# Nanobody substitutions against a YcgL domain protein

The target is the YcgL domain-containing protein NCTC12872_00483, from Gammaproteobacteria.

Target sequence: MICAIYRSSKKEGMYLYIEKKEDFSSLPEELLNSFGKPQFAMLFNLKGEKQLRIASNDEVLNTIKQQGFYLQVPPLPENLLNSLK

Starting nanobody, numbered sequentially rather than by an antibody scheme: QVQLVESGGGLVQAGGSLRLSCAASGSISSNATMGWYRQAPGKQRELVAAIYQGRYTFYADSVKGRFTISRDNAKNTVYLQMNSLKPGDTAVYYCNLRQREYDRLYSYWGQGTQVTVSS

Backbone model:
Amino acid sequence: MICAIYRSSKKEGMYLYIEKKEDFSSLPEELLNSFGKPQFAMLFNLKGEKQLRIASNDEVLNTIKQQGFYLQVPPLPENLLNSLK
Amino acid sequence: QVQLVESGGGLVQAGGSLRLSCAASGSISSNATMGWYRQAPGKQRELVAAIYQGRYTFYADSVKGRFTISRDNAKNTVYLQMNSLKPGDTAVYYCNLRQREYDRLYSYWGQGTQVTVSS
């Protein structure tokens, strides 16, 4: 599967992965409103040799198959928690 | 096929609290979107809160800070904790589940549970 990746115009570091470029019909209207105007970033082959850093390609592929999109939210500041030893 | 059963509605005084539950049964994907909508008389159904990908929460502005959505993935149950209730929260609350089955997006609804907030 080749997915289309979009950057959020409203929320820095938030990305949206969908199966077909410009087809946002799988998103609830309130989620799309919160995401803002999608800014196209790239196409990505989830079955290729390149791997995403944020999640496994299979996790993203299965999520798109199960709900029609994958939402990448910026990482939590968990590094602070790990440094509190 | 998916069935949704809501519970926990009722009559409560303004400032009070209620906890809604929605148990989902049937063929449910782990990434299904679950949420709560509400409909007051003469108004359109509106999103109250949702959980995406089993973990990302979204809230309507009118309920932020007062309502909390949570999900027990093992039981396929979603909860809505409603605190500091106002008369404007009076509505029928519907549980919703959205998932892709084959190549179609399906939306399933519960029958609704009445929440009435008296002043």

However plausible they look, all structures and binding effects here are computed predictions, not measurements.

## The CDR3 edge

The first trial evaluates L105H in CDR3. This binder is predicted to bind about as strongly as the starting design, which remains the baseline. Leu105 rests against target Ser26, and histidine keeps that contact while adding a hydrogen bond to it. Neither this bond nor new polar contacts from binder Tyr52 and Arg98 to target Glu30 bring a net gain, and binder Phe58 loses touch with target Ser34.

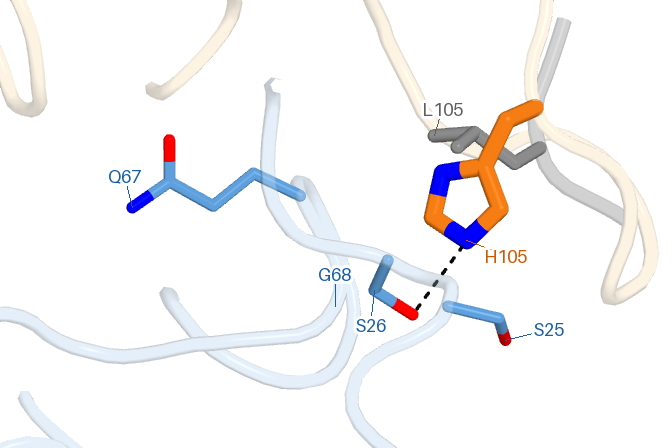
L105H near target Ser25, Ser26, Gln67 and Gly68, with the old side chain gray, the new one orange and target residues blue. Only one of the repeated predictions is pictured each time, with dashes for its possible hydrogen bonds; only those that persist from model to model count as bonds in the text.

## The CDR loops around target Gln67

It seems that Y52F, placed in CDR2 of the baseline, favors predicted binding. Tyr52 lies against target Pro28 and Leu31, whereas phenylalanine meets target Leu31, Phe69 and Leu71. Removing the hydroxyl probably lets the ring settle better among these nonpolar side chains. Elsewhere, binder Ser30 gains a hydrogen bond to target Gln66, while binder Arg55 loses its salt bridge to target Glu59. Y52F is carried forward.

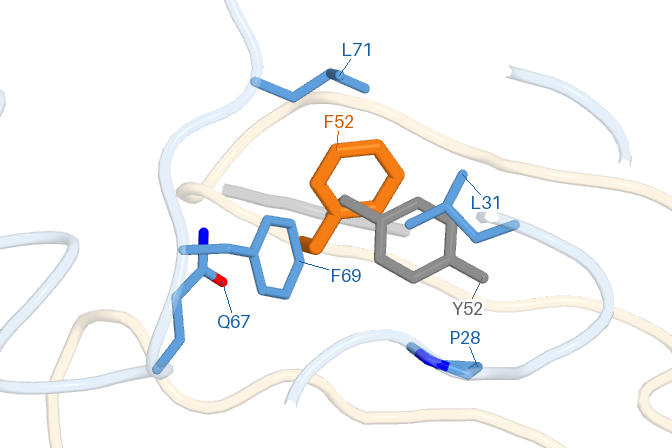
Y52F with target Pro28, Leu31, Gln67, Phe69 and Leu71.

The next trial pairs T33S in CDR1 with Q53N in CDR2, and the prediction is affinity-enhancing. Ser33 keeps threonine's hydrogen bond to target Gln67. Asn53 preserves glutamine's packing on target Thr63, Tyr70 and Leu71 and its hydrogen bonds to Gln67 and the Leu71 backbone, and its own backbone now bonds to Gln67 too. The binder's Arg55 salt bridge also returns. Smaller side chains may allow a closer fit, but neither substitution can be credited alone. Both join the baseline.

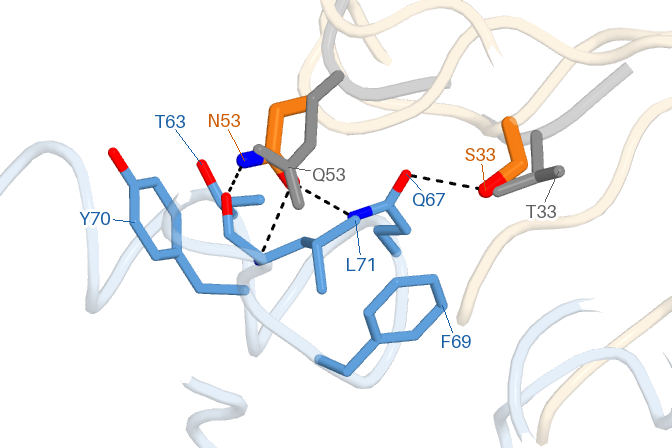
T33S and Q53N with target Thr63, Gln67, Phe69, Tyr70 and Leu71.

With R100Y introduced in CDR3, predicted affinity falls sharply. Arg100 forms a salt bridge with target Glu19 and a hydrogen bond to the backbone of target Ile64. Tyrosine loses both, although the backbone-to-backbone bond with target Gln66 survives. A neutral ring probably cannot stand in for a positive charge here, and the baseline keeps arginine.

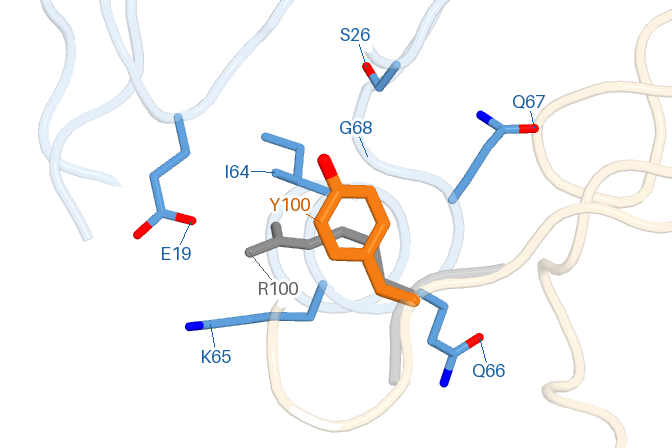
R100Y with target Glu19, Ser26 and Ile64 through Gly68.

Computed affinity after F52M stands far below that of the baseline. Phe52 sits among target Pro28, Leu31, Gln67 and Phe69, but with methionine the complex cannot be modelled reliably, so there are no new contacts to read. Being hydrophobic is apparently not enough, and a flat, rigid ring may be what fits. Phe52 stays.

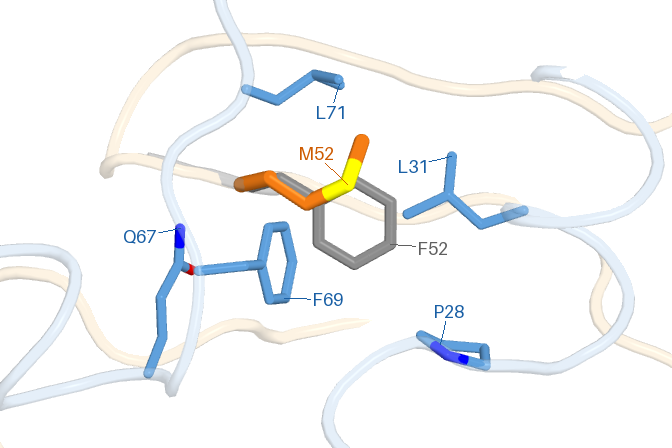
F52M with target Pro28, Leu31, Gln67, Phe69 and Leu71.

The trial of R100K shows it helping predicted binding. Lysine retains the salt bridge to target Glu19 and the backbone bond to target Gln66. It gives up the bond to target Ile64 and shifts some packing from target Gln67 to Gln66. Set beside the tyrosine result, this suggests that the charge matters and the Ile64 bond is dispensable, though it leaves lysine's advantage over arginine unexplained. R100K enters the baseline.

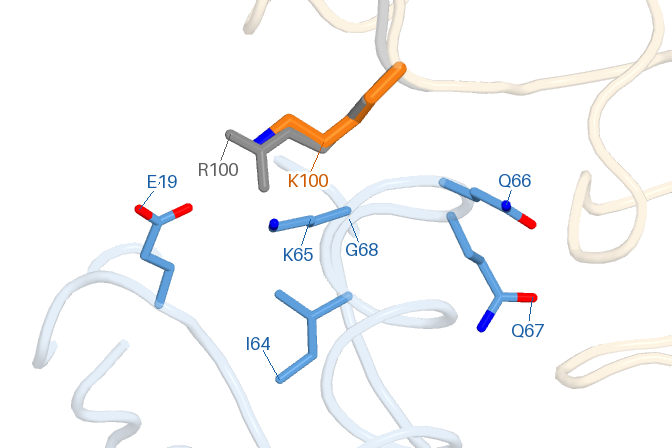
R100K with target Glu19 and Ile64 through Gly68.

F52S is evaluated next, and this binder is expected to bind far more weakly than the baseline. As with methionine, no trustworthy arrangement of the complex emerges. Small, polar serine presumably leaves the surface around target Leu31 and Phe69 uncovered, which strengthens the case for keeping the aromatic ring.

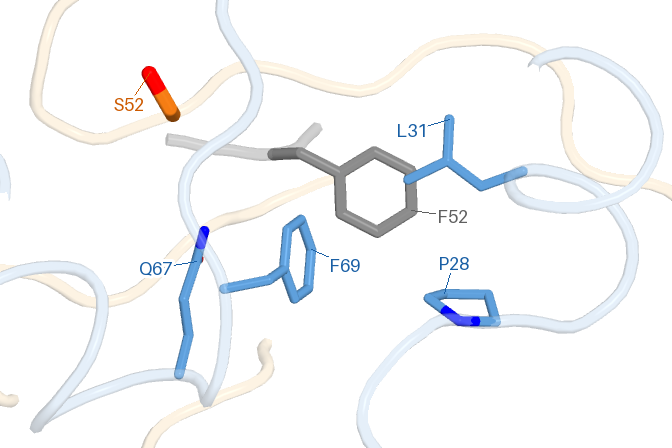
F52S with target Pro28, Leu31, Gln67 and Phe69.

## The CDR2 flank and the target's Glu30–Ser34 helix

Y59F appears inconsequential for predicted binding. Neither tyrosine nor phenylalanine at this CDR2 position holds a lasting contact with the target, so the hydroxyl has no evident interface role. The baseline is unchanged.

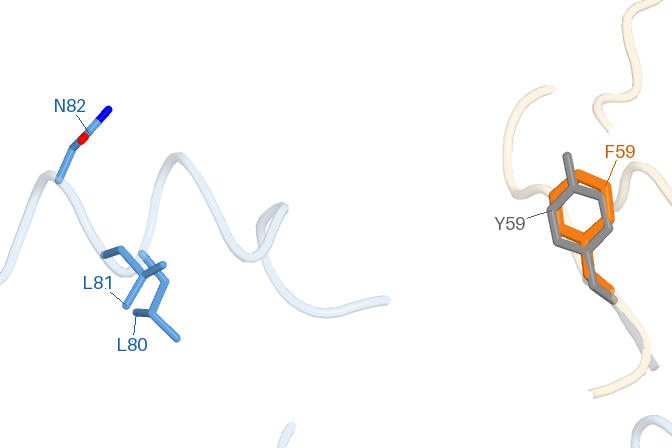
Y59F with target Leu80, Leu81 and Asn82.

For F58T, the prediction is strongly affinity-reducing. Phe58 lies across target Glu30, Leu31 and Ser34, while threonine makes no persistent contact and seems too short to reach this helix. Binder Phe52 also loses contact with target Gln67. A potentially repulsive approach between binder Lys64 and target Lys11 disappears, but evidently does not compensate. The substitution is dropped.

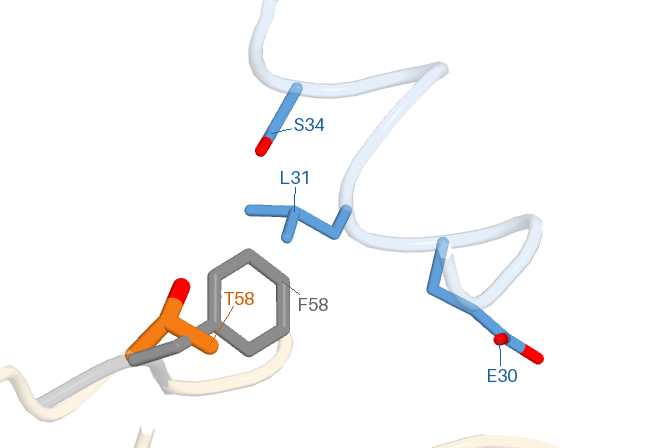
F58T with target Glu30, Leu31 and Ser34.

With F58G introduced, modelled affinity again drops steeply. Glycine has no side chain to lay on the target helix, and the disturbance spreads: binder Tyr56 leaves target Leu71, and binder Phe52 trades target Gln67 for Leu71. Since threonine and glycine fare alike, the missing ring is the likely cause. Phe58 stays.

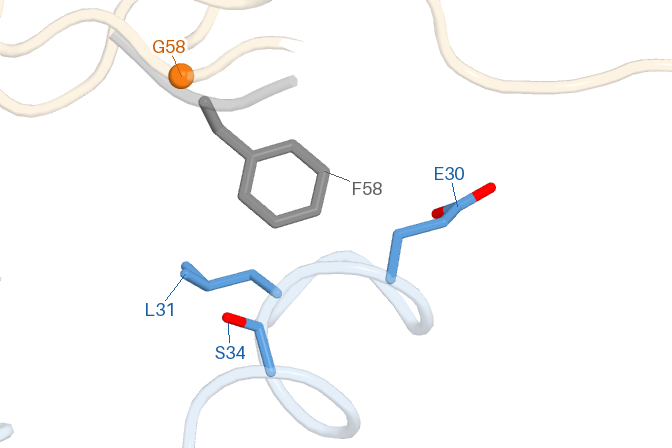
F58G with target Glu30, Leu31 and Ser34.

## CDR1 and the target's Thr63–Gln66 helix

Predicted affinity after S29R stands level with that of the baseline. Arginine touches target Gln66 just as serine does, and its charge finds no partner. Nearby, binder Asn31 exchanges a hydrogen bond to Gln66 for one to target Thr63. The position appears tolerant, and Ser29 is retained.

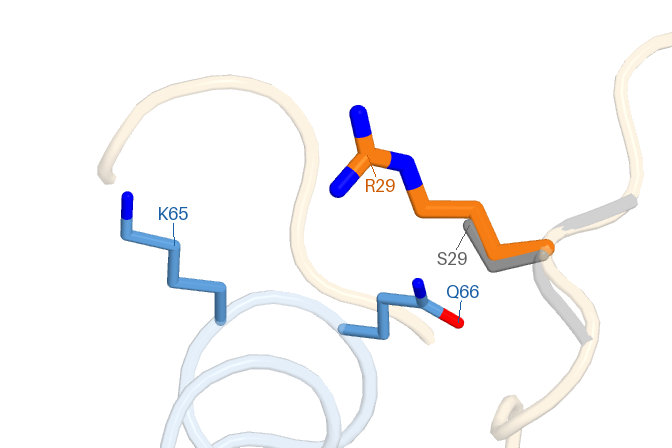
S29R with target Lys65 and Gln66.

The trial of N31K finds that it neither helps nor hurts predicted binding. Lysine keeps asparagine's packing on target Thr63 and Gln66 and the bond from its backbone to Gln66. It replaces the side-chain hydrogen bond to Gln66 with a salt bridge to target Glu59. The exchange looks roughly even, so the baseline keeps Asn31.

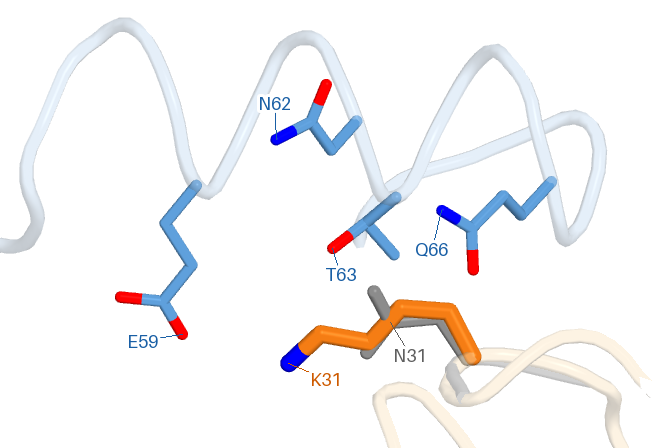
N31K with target Glu59, Asn62, Thr63 and Gln66.

## Contacts around target Pro28 and Leu31

R98F is evaluated in CDR3, and this binder is predicted to bind much more weakly than the baseline. Arg98 lies against target Pro28 and donates a hydrogen bond to the backbone of target Ser26. Phenylalanine cannot make that bond, and the modelled complex becomes too uncertain to interpret. The lost bond, the lost charge or the ring's shape could each be responsible. Arg98 stays.

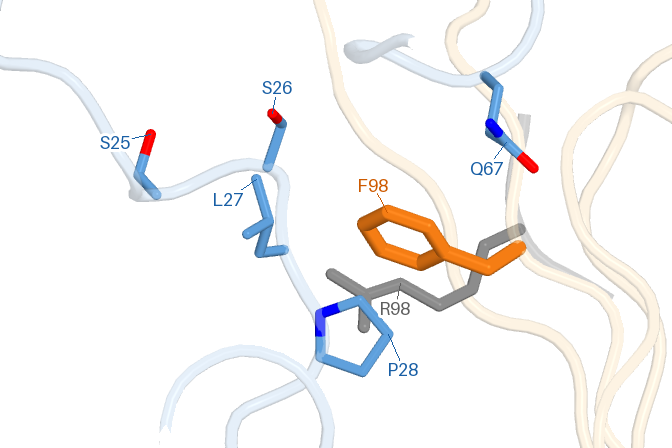
R98F with target Ser25 through Pro28 and Gln67.

It seems that F58Y makes little difference to predicted binding. Tyrosine still covers target Glu30 and Leu31, though it no longer touches target Ser34. This supports the inference that the position needs a ring and can accommodate a hydroxyl. The baseline keeps phenylalanine.

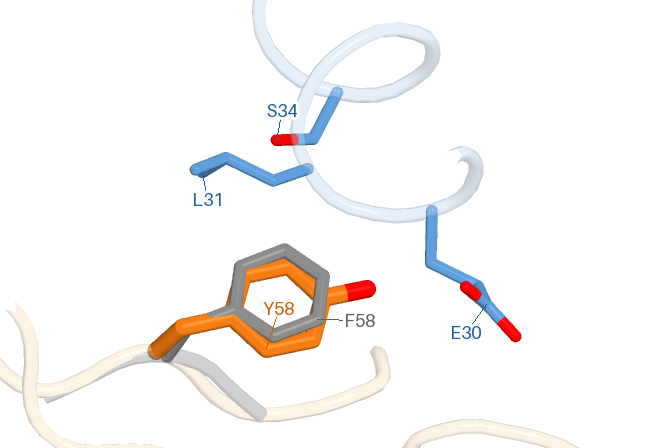
F58Y with target Glu30, Leu31 and Ser34.

## CDR2 beside the target's Tyr70–Leu71 strand

The computed effect of N53M is affinity-reducing. Methionine still rests on target Tyr70 and Leu71 and reaches target Thr63, but asparagine's hydrogen bonds to target Gln67 and the Leu71 backbone are gone. Binder Ser33 loses its bond to Gln67 as well. Glutamine and asparagine both offer an amide here, and nonpolar packing appears a poor replacement. Asn53 is retained.

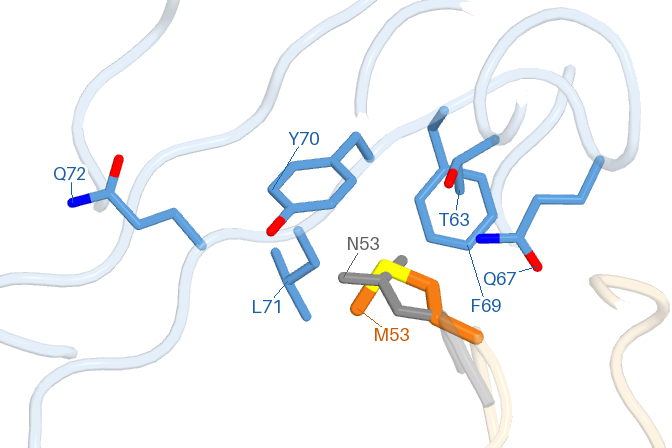
N53M with target Thr63, Gln67 and Phe69 through Gln72.

With R55G introduced, predicted affinity rises markedly. Arg55 makes a salt bridge to target Glu59 and a hydrogen bond to target Tyr70, whereas glycine has no stable contact at all. Its neighbors adjust: binder Phe52 reaches target Leu71, binder Asn53 reaches target Thr63, and binder Ser33 packs against target Gln67 instead of hydrogen bonding to it. These changes do not fully explain so large a gain, but glycine's small size and backbone freedom may let CDR2 seat better. R55G is carried forward.

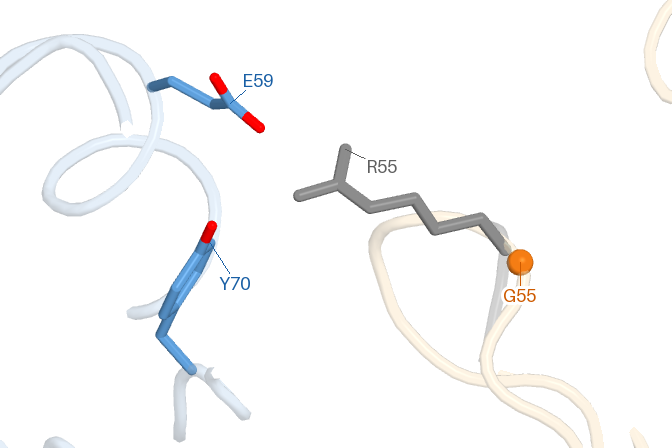
R55G with target Glu59 and Tyr70.

## CDR3 beside target Ser25 and Ser26

Computed affinity after L105N is about level with that of the baseline. Asparagine keeps leucine's contact with target Ser26 and adds a hydrogen bond to target Ser25. As with histidine, the extra bond brings no clear benefit, perhaps because water can satisfy these serines equally well. Leu105 stays.

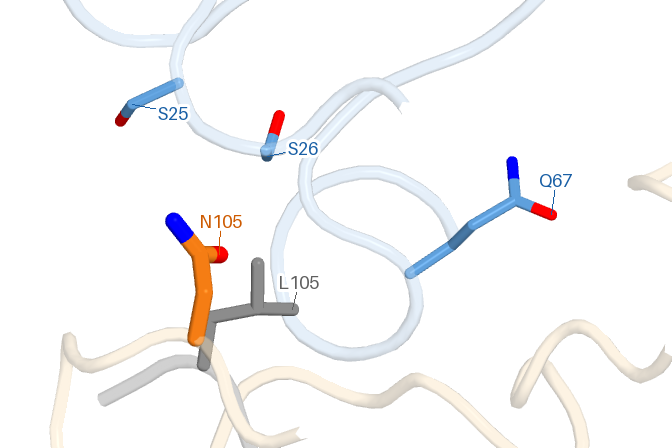
L105N with target Ser25, Ser26 and Gln67.

## What the predictions favor

The best design overall carries T33S, Y52F, Q53N, R55G and R100K. It is predicted to bind far better than the starting nanobody, and its interface is modelled with confidence.

Final sequence: QVQLVESGGGLVQAGGSLRLSCAASGSISSNASMGWYRQAPGKQRELVAAIFNGGYTFYADSVKGRFTISRDNAKNTVYLQMNSLKPGDTAVYYCNLRQKEYDRLYSYWGQGTQVTVSS

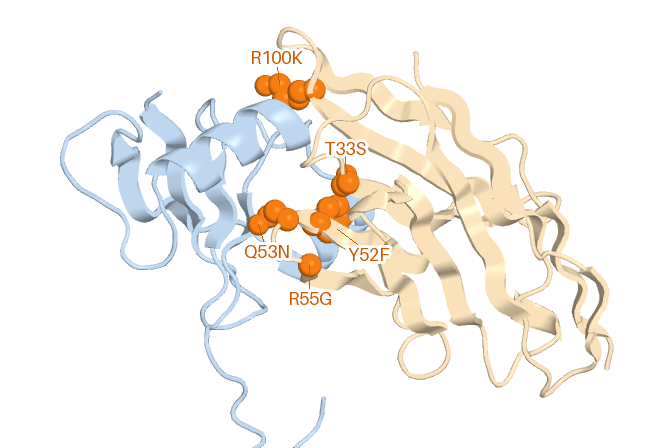
The whole final complex, with the target pale blue, the binder pale orange and side chains that differ from the start as orange spheres.

The predictions favor aromatic rings over the target's nonpolar surface around Leu31. Binder position 52 does best with phenylalanine, which contacts target Pro28, Leu31, Gln67, Phe69 and Leu71, while position 58 accepts phenylalanine or tyrosine against the target's Glu30–Ser34 helix. Every non-aromatic replacement tried at either position carries a large predicted cost.

Around these rings, the predictions favor specific polar partners. Binder position 53 suits an amide that bonds to target Gln67 and the Leu71 backbone, with asparagine favored in combination with binder Ser33. Position 100 suits a positive charge facing target Glu19, preferably lysine, and position 98 is best left as arginine beside target Ser26 and Pro28. Methionine at 53, tyrosine at 100 and phenylalanine at 98 are choices to avoid.

Binder positions 29, 31, 59 and 105 tolerate the substitutions tried without improving. An added polar contact is not in itself a reason to keep a substitution: a salt bridge to target Glu59 brings no predicted gain from position 31, and at position 55 the predictions strongly prefer glycine to the arginine that makes one.